Scientist: How does a nanobody grip a surface where exposed charges sit beside small hydrophobic patches and bare backbone? That is the problem at this site on a viral sliding clamp.

The target sequence is: MQLSKETVEILSNFAKINPSVVLKPGTFINTKSVNNVLYASATIKDQIDSELRIYSLGELIGVANMIGLPAQVTEDGEYITIKNAAGGKSMAKIKMAEAGTIIHPKKAISIPTASVVFELTEEQLKQIMKSASTMSLVDLHFVNDGRKILARLTGGDANSNTFEIPVADDYEGNDANFDFIVALGNMKMTDAKYKVMIAKEGAICFEGANASYIISLDAKSKYTA

The starting nanobody is: QVQLAETGGGLVQPGGARTLSCAASESDFEDFVIGWYRQAPGKPRELVAEIGLQDVTSYGDSLKGRFTISRDNAANTVNLQMNNLAPEDTALYYCNARDLLVPNAPHYWGQGTQVTVSS

The predicted pose of the binder on its target:
């Protein structure tokens, strides 16, 4: 495959989710956390020609940046070879991981039926993440107040400090009362605008232009129709 | 290709307790929404409890907090603890499973287990 800077940026984000990855033939890539609570996927511009089992995604990214992008990436079943696409003489070889040794998604996933749908702006996401860091808050709640949605940050107990902002003036879905809880430690998405889709059975999707993220909700999440 | 087997039914006296268990043939239960439903004679099937991703739970309103659903991923089982049983809880109890994250995923049903609260 020819590895572009844009694809390396997506893979750098995936490395925050899982240090290993399996890249399959095509233009669709995905990853999941070892504890199975966070999935990410993207459609990349680069064509993957054959399966690449990458034990250390951070090493591959570091080597690709050292060699220079775009890079030519090939494999022989045992090693992954990285060269500059402009035809330089330098090359690196990284041993391919054995089959079955990397935790990775076995299927493409989505949220087929969402209970709640709204848009989260880049500015709102930045404010949520900054406020959580500043106030040491660990849980993000999406709660309704009529047809409006508030993002509320908590420390996880009844006596914690809190922060909240409105994130939607109206939402798609049924008139229901809800409190959907996401652990902020699983919010690994880049700063961007996201379409947010929530399944009341325990999943939230952040669908962005470059990548999509599906996170399992906390067990204390509630939905009452 | 998920096969579900319910166990734990039988005759119970009023005020008694019972644990139902649903075992699945698949080794990966974590991505499934698992539910317990019940059907009394002449009545429609109704949701009793369901457990989703990360053990997010919900319950049918008629249960008044007497029932608890839990998942054991190591055993691939979903348990329904039923307390303070009454004659109106007499029904055939079914386990149901579906993959939450697959469009139009089929519902898998067990054959059911009968719970009878004192004749």
């Amino acid at each position: 495959m020819q590895l572009s800077k844009e694809t390396v940026e997506i893979l750098s984000n995936f490395a925050k989710i899982n240090p290993s990855v399996v890249l399959k033939p095509g233009t669709f890539i995905n990853t999941k956390s070892v504890n199975n609570v966070l999935y990410a996927s993207a459609t990349i511009k680069d064509q993957i020609d054959s399966e690449l089992r990458i034990y250390s995604l951070g090493e591959l990214i570091g080597v690709a940046n050292m060699i220079g992008l775009p890079a030519q990436v090939t494999e022989d079943g045992e090693y992954i070879t990285i060269k500059n696409a402009a035809g330089g003489k330098s090359m690196a070889k990284i041993k391919m991981a054995e089959a079955g040794t990397i935790i990775h998604p076995k299927k493409a996933i989505s949220i087929p039926t969402a209970s709640v749908v709204f848009e989260l702006t880049e500015e709102q996401l930045k404010q949520i993440m900054k406020s959580a860091s500043t106030m040491s808050l660990v849980d993000l709640h999406f709660v309704n107040d009529g047809r409006k949605i508030l993002a509320r940050l908590t420390g996880g107990d009844a006596n914690s400090n809190t922060f909240e902002i409105p994130v939607a003036d109206d939402y798609e879905g049924n008139d229901a009362n809800f409190d959907f809880i996401v652990a902020l430690g699983n919010m690994k998405m880049t700063d961007a605008k996201y379409k947010v889709m929530i399944a009341k059975e325990g999943a939230i999707c952040f669908e962005g232009a470059n990548a999509s993220y599906i996170i399992s909700l906390d067990a204390k999440s509630k939905y009452t129709a | 290709q998920v096969q579900l087997a319910e166990t734990g039914g039988g005759l119970v006296q009023p005020g008694g307790a019972r644990t139902l268990s649903c075992a699945a043939s698949e080794s990966d239960f974590e991505d499934f929404v698992i539910g317990w439903y019940r059907q009394a004679p002449g009545k429609p099937r109704e949701l009793v409890a369901e457990i989703g991703l990360q053990d997010v739970t919900s319950y049918g309103d008629s249960l008044k907090g007497r029932f608890t659903i839990s998942r054991d991923n190591a055993a691939n089982t979903v348990n329904l603890q039923m307390n303070n049983l009454a004659p109106e809880d007499t029904a055939l109890y079914y386990c149901n499973a579906r993959d939450l994250l697959v469009p139009n995923a089929p519902h898998y049903w067990g054959q059911g287990t009968q719970v009878t609260v004192s004749s």

Colleague: It has to cover the nonpolar parts without leaving buried polar groups unpartnered. All the structures and binding effects here are computed, not measured. Numbering is sequential along each chain, with no antibody scheme.

Scientist: The first round is D55M/R98K/L101P. The binder's D55 grazes target A219, R98 forms a salt bridge with target E201, and L101 lies against target I109 while hydrogen-bonding to S110, backbone to backbone. What happens?

Colleague: Predicted binding is weaker than for the starting design, which remains the current lead. The variant has no reliable placement on the target. Proline could distort CDR3 and lysine could alter the salt bridge, but the effects can't be separated.

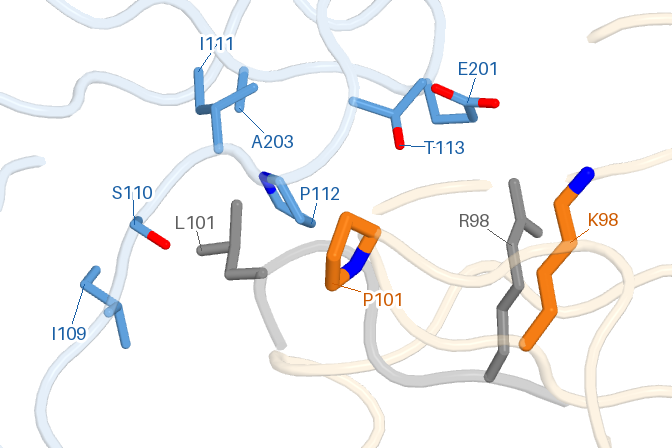
L101P and R98K are overlaid on the earlier pose near target I109, S110 and E201, with old side chains gray, new ones orange and target residues blue. Dashes in these pictures mark polar contacts in a single prediction; some don't hold up in repeat predictions, and the text doesn't count them.

Scientist: What about G52S, in CDR2? That glycine only brushes target E201.

Colleague: It scores below the current lead, and its predicted position is uncertain. Perhaps there is little room for a side chain, or the loop needs a shape that glycine adopts more easily.

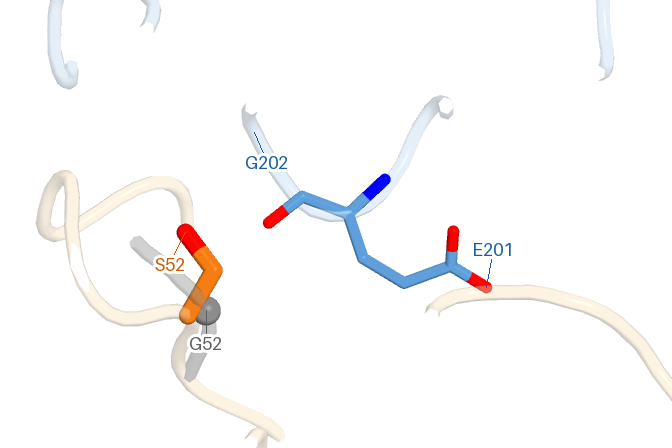
G52S is superimposed on the earlier pose beside target E201 and G202.

Scientist: Next is E50L/D55N/L100E. The binder's E50 sits near the like charge of target E201, D55 skims A219, and L100 rests on A199 and E201.

Colleague: The combination is computed to be unfavorable and yields no dependable pose. Removing E50 might ease repulsion, but L100E puts another carboxylate near E201 and gives up a hydrophobic side chain. That could cancel any benefit, though no substitution is isolated.

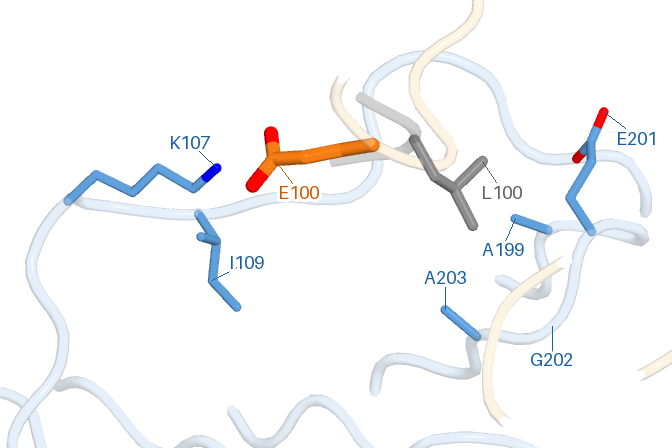
L100E is laid onto the earlier pose near target A199 and E201.

Scientist: And V56H/R98H/P103L? The binder's V56 nestles against target G202, L217 and A219, R98 pairs with E201, and P103 lightly meets S110.

Colleague: The set is expected to hurt, and no clear binding arrangement emerges. Histidine is mostly neutral at physiological pH, so it probably replaces R98 poorly. The other substitutions may contribute too.

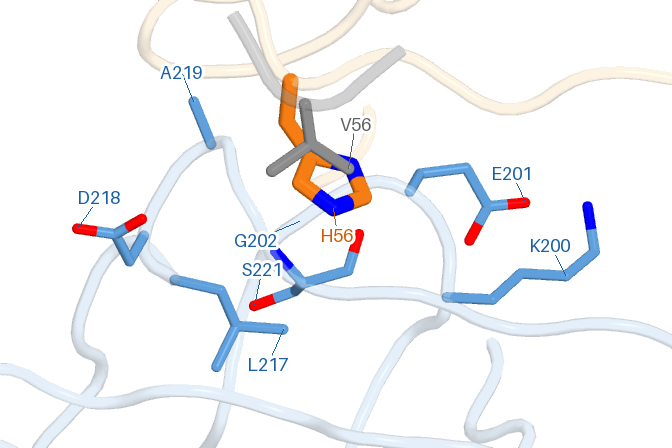
V56H is shown with target G202, L217 and A219.

Scientist: How does L53G/V56S/P103Y fare? The binder's L53 covers target G202 and shares a backbone hydrogen bond with E201. V56 and P103 have the contacts just described.

Colleague: Predicted binding is weaker, with the docking unresolved. Glycine and serine both strip nonpolar surface from CDR2, which plausibly loosens its fit, although P103Y could also matter.

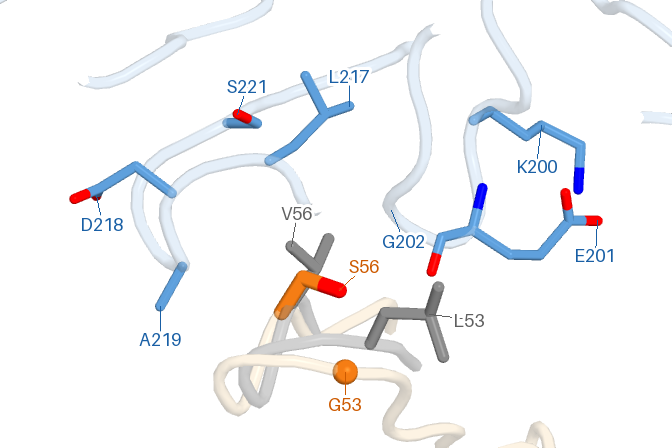
V56S and L53G are placed on the earlier pose near target E201, G202, L217 and A219.

Scientist: Now take D31Y/L100H/P103I. The binder's D31 hydrogen-bonds to target N36 and Y39, L100 leans on A199 and E201, and P103 is at the edge of S110.

Colleague: This scores below the current lead and has no trustworthy predicted pose. Losing the aspartate's hydrogen bonds or making position 100 more polar might be responsible, but the round can't single out a cause.

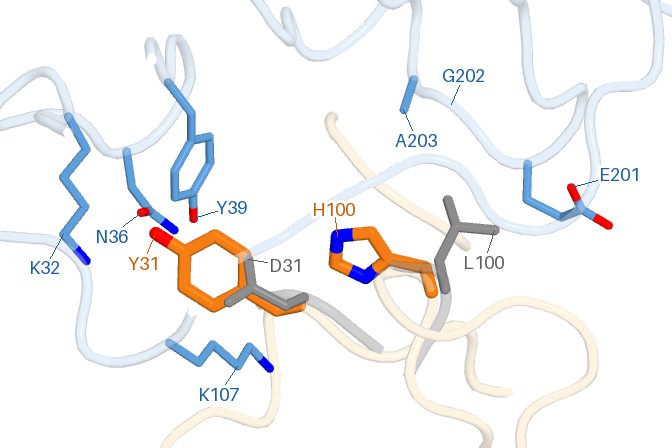
L100H and D31Y are overlaid on the earlier pose near target N36, Y39 and E201.

Scientist: What does R98Q do alone, at the binder's salt bridge to target E201?

Colleague: It is computed to be unfavorable, leaving the nanobody's placement in doubt. Glutamine can hydrogen-bond but has no charge, so it probably cannot stand in for arginine against the carboxylate.

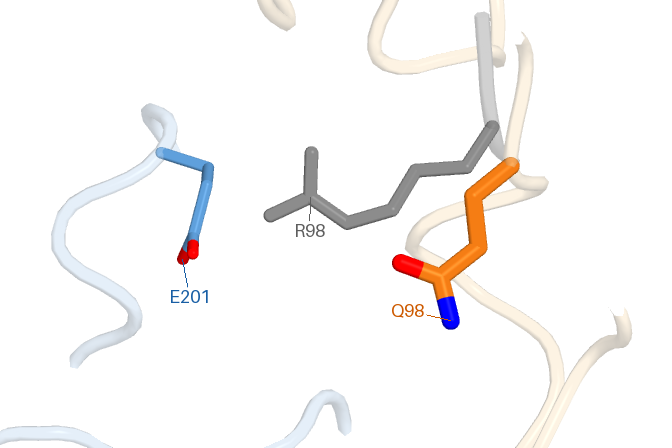
R98Q is shown beside target E201.

Scientist: And R98K by itself, which keeps a positive charge facing E201?

Colleague: That is also expected to hurt, again without a settled pose. Charge alone seems insufficient. Arginine's longer reach and flat guanidinium, which can engage both carboxylate oxygens, would explain why neither lysine nor glutamine replaces it. None of these rounds has changed the current lead.

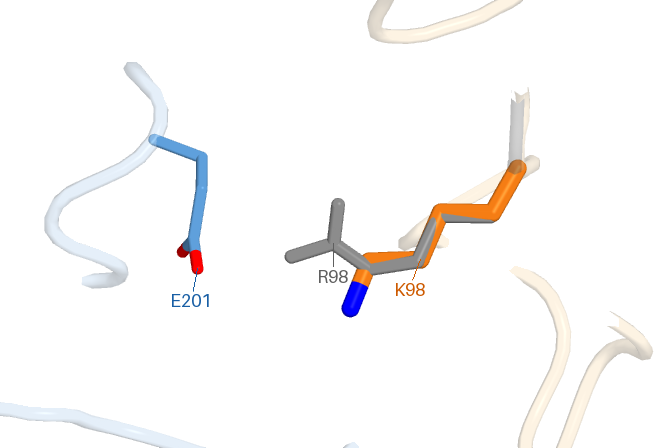
R98K is superimposed on the earlier pose next to target E201.

Scientist: Then comes E30D/V56I/L101F. The binder's E30 hydrogen-bonds to target N36, V56 sits on G202, L217 and A219, and L101 meets I109 and the backbone of S110.

Colleague: Predicted binding is stronger, and this becomes the current lead. F101 keeps I109 and reaches A203 and I214, though the S110 backbone bond no longer appears. I56 lies against L217, D218 and A219. D30 only grazes N36, and the binder's Q54 loses contact with target V37. Fuller hydrophobic packing may outweigh those losses, but the credit belongs to the set.

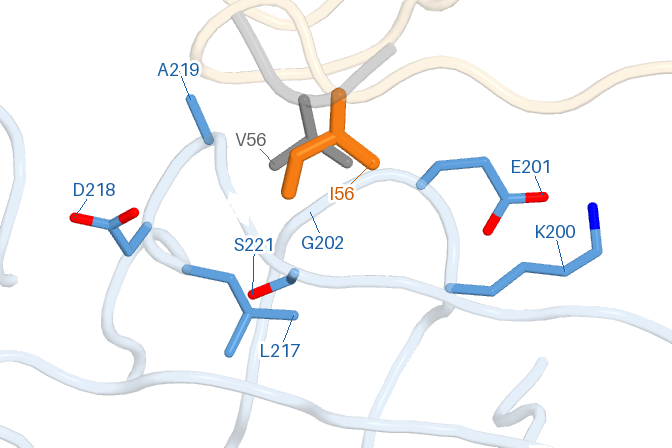
V56I is shown with target G202, L217, D218 and A219.

Scientist: On that background, what about D31F? The binder's D31 now forms a salt bridge with target K107.

Colleague: It is computed to be unfavorable, so the aspartate stays. The ring makes only glancing contact with target N36 and I109, apparently too little to repay the lost charge pair.

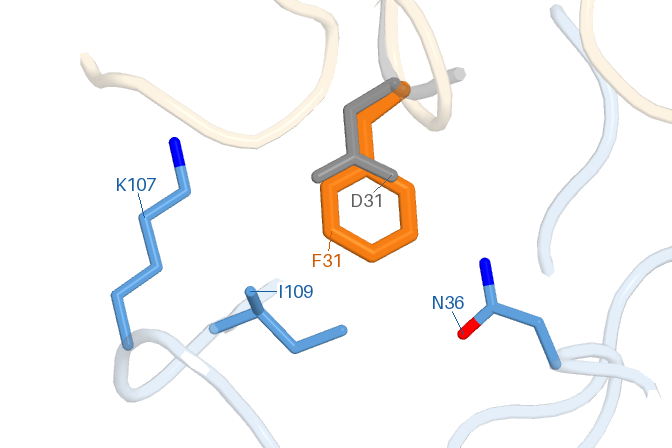
D31F is shown near target N36, K107 and I109.

Scientist: What about V33N? That CDR1 valine presses against target E201.

Colleague: Predicted binding is far weaker, and no credible pose is found. Asparagine is similar in size but polar. A compact nonpolar side chain may be needed to fit against the glutamate or to support the neighboring loops.

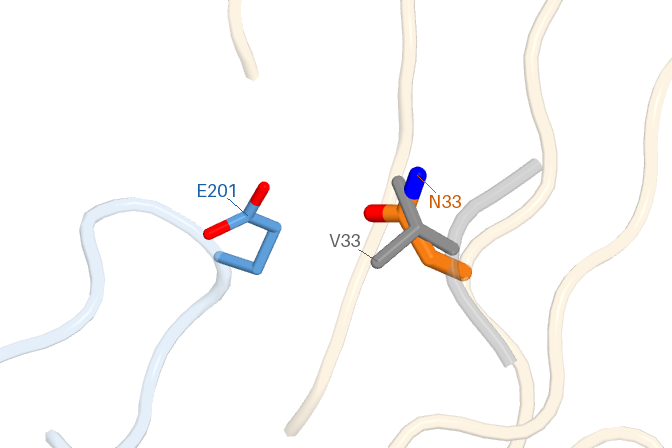
V33N is shown next to target E201.

Scientist: And P103I alone? In the current lead, the binder's P103 rests on target P112.

Colleague: It scores below the current lead in the predictions. Isoleucine still meets P112, so the contacts don't explain the drop. Proline may help hold CDR3 in shape.

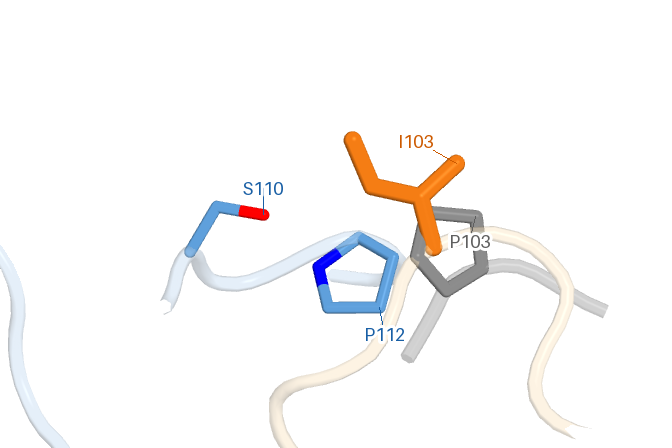
P103I is shown with target S110 and P112.

Scientist: How about L53T, where the binder's leucine covers target G202 and bonds to the E201 backbone?

Colleague: It is expected to hurt greatly, and the complex has no well-defined arrangement. Threonine could in principle keep the backbone bond, but it is shorter, more polar and branched near the main chain. It probably fits poorly over G202.

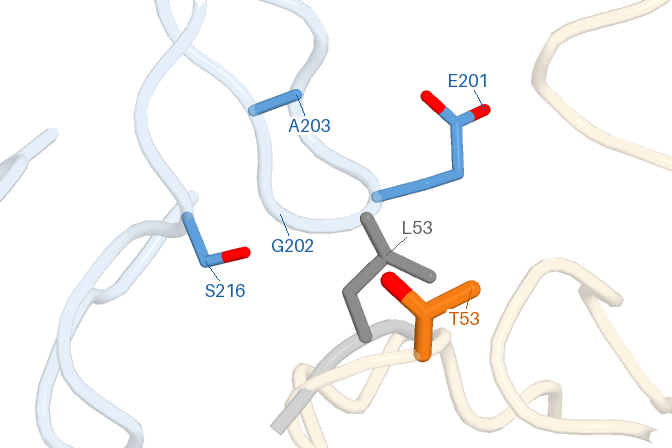
L53T is laid onto the earlier pose near target E201, G202, A203 and S216.

Scientist: Next is D55G. By now the binder's D55 has no consistent contact with the target.

Colleague: The substitution is computed to be favorable and joins the current lead. G55 merely brushes target A219, but the neighboring I56 gains contact with S221, while L53 loses its packing on G202. Glycine may let CDR2 settle differently, or dropping an unpartnered charge may help.

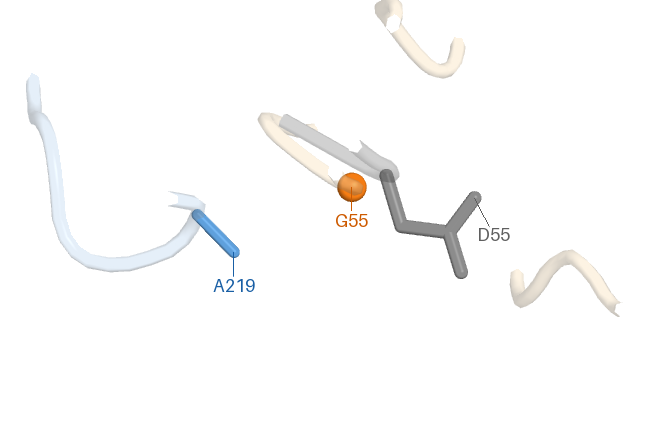
D55G is shown beside target A219.

Scientist: What does D31F do with G55 in place? The binder's D31 is still paired with target K107.

Colleague: This time predicted binding is stronger, and F31 is carried forward. The ring now lies against target K107 and I109, presumably using the lysine's hydrocarbon stem as a nonpolar surface. The only sequence difference from the earlier attempt is D55G, which may shift the pose enough to seat the ring. That reversal cautions against judging a substitution on one background.

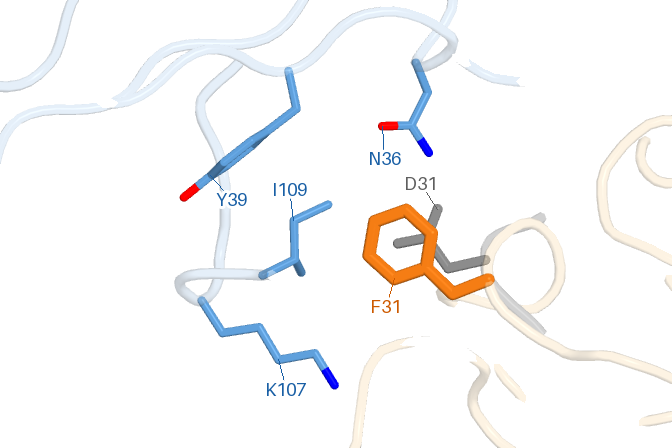
D31F is shown with target N36, Y39, K107 and I109.

Scientist: And L53Y? In the current lead, the binder's L53 is back on target G202 and retains its backbone bond to E201.

Colleague: It scores far below the current lead, with no convincing predicted placement. Tyrosine may be too bulky here. Taken with threonine, this suggests the spot suits leucine's particular size and shape.

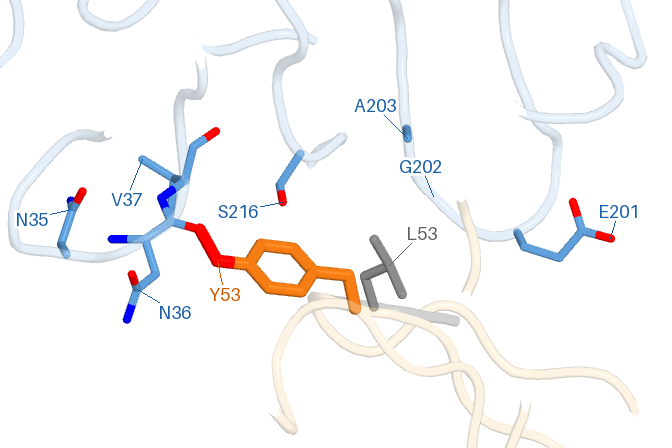
L53Y is shown near target V37, E201, G202 and S216.

Scientist: Which design comes out best overall?

Colleague: The one carrying E30D/D31F/D55G/V56I/L101F. Its predicted binding is far stronger than that of the start, although confidence in the modelled interface is only moderate.

Its sequence is: QVQLAETGGGLVQPGGARTLSCAASESDFDFFVIGWYRQAPGKPRELVAEIGLQGITSYGDSLKGRFTISRDNAANTVNLQMNNLAPEDTALYYCNARDLFVPNAPHYWGQGTQVTVSS

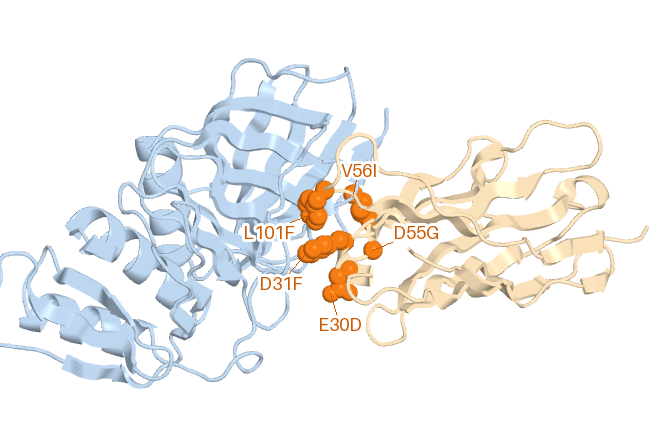
The final complex is shown with the target pale blue, the binder pale orange and the side chains that differ from the start as orange spheres.

Scientist: So what does this target want from a binder?

Colleague: The predictions favor a close fit around target E201. On the binder, that means arginine at 98 for the salt bridge, a compact nonpolar valine at 33, and leucine at 53 covering G202 while its backbone bonds to E201. The binder's L100 also rests on A199 and E201, and D99 pairs with K107, though neither is tested alone. E50 remains near E201, and whether removing that like charge would help is unresolved.

Around this center, they favor nonpolar coverage: F101 against target I109, A203 and I214, I56 by S221, and P103 on P112. The evidence for F101 and I56 comes only from a combined round. Glycine is preferred at binder positions 52 and 55, and phenylalanine at 31 is favored only with G55 present, where it reaches K107 and I109.

They argue against replacing R98, even with lysine, adding a side chain at 52, or swapping P103 for isoleucine. The largest predicted penalties come from making position 33 polar and from giving position 53 a shorter polar side chain or a bulky aromatic one.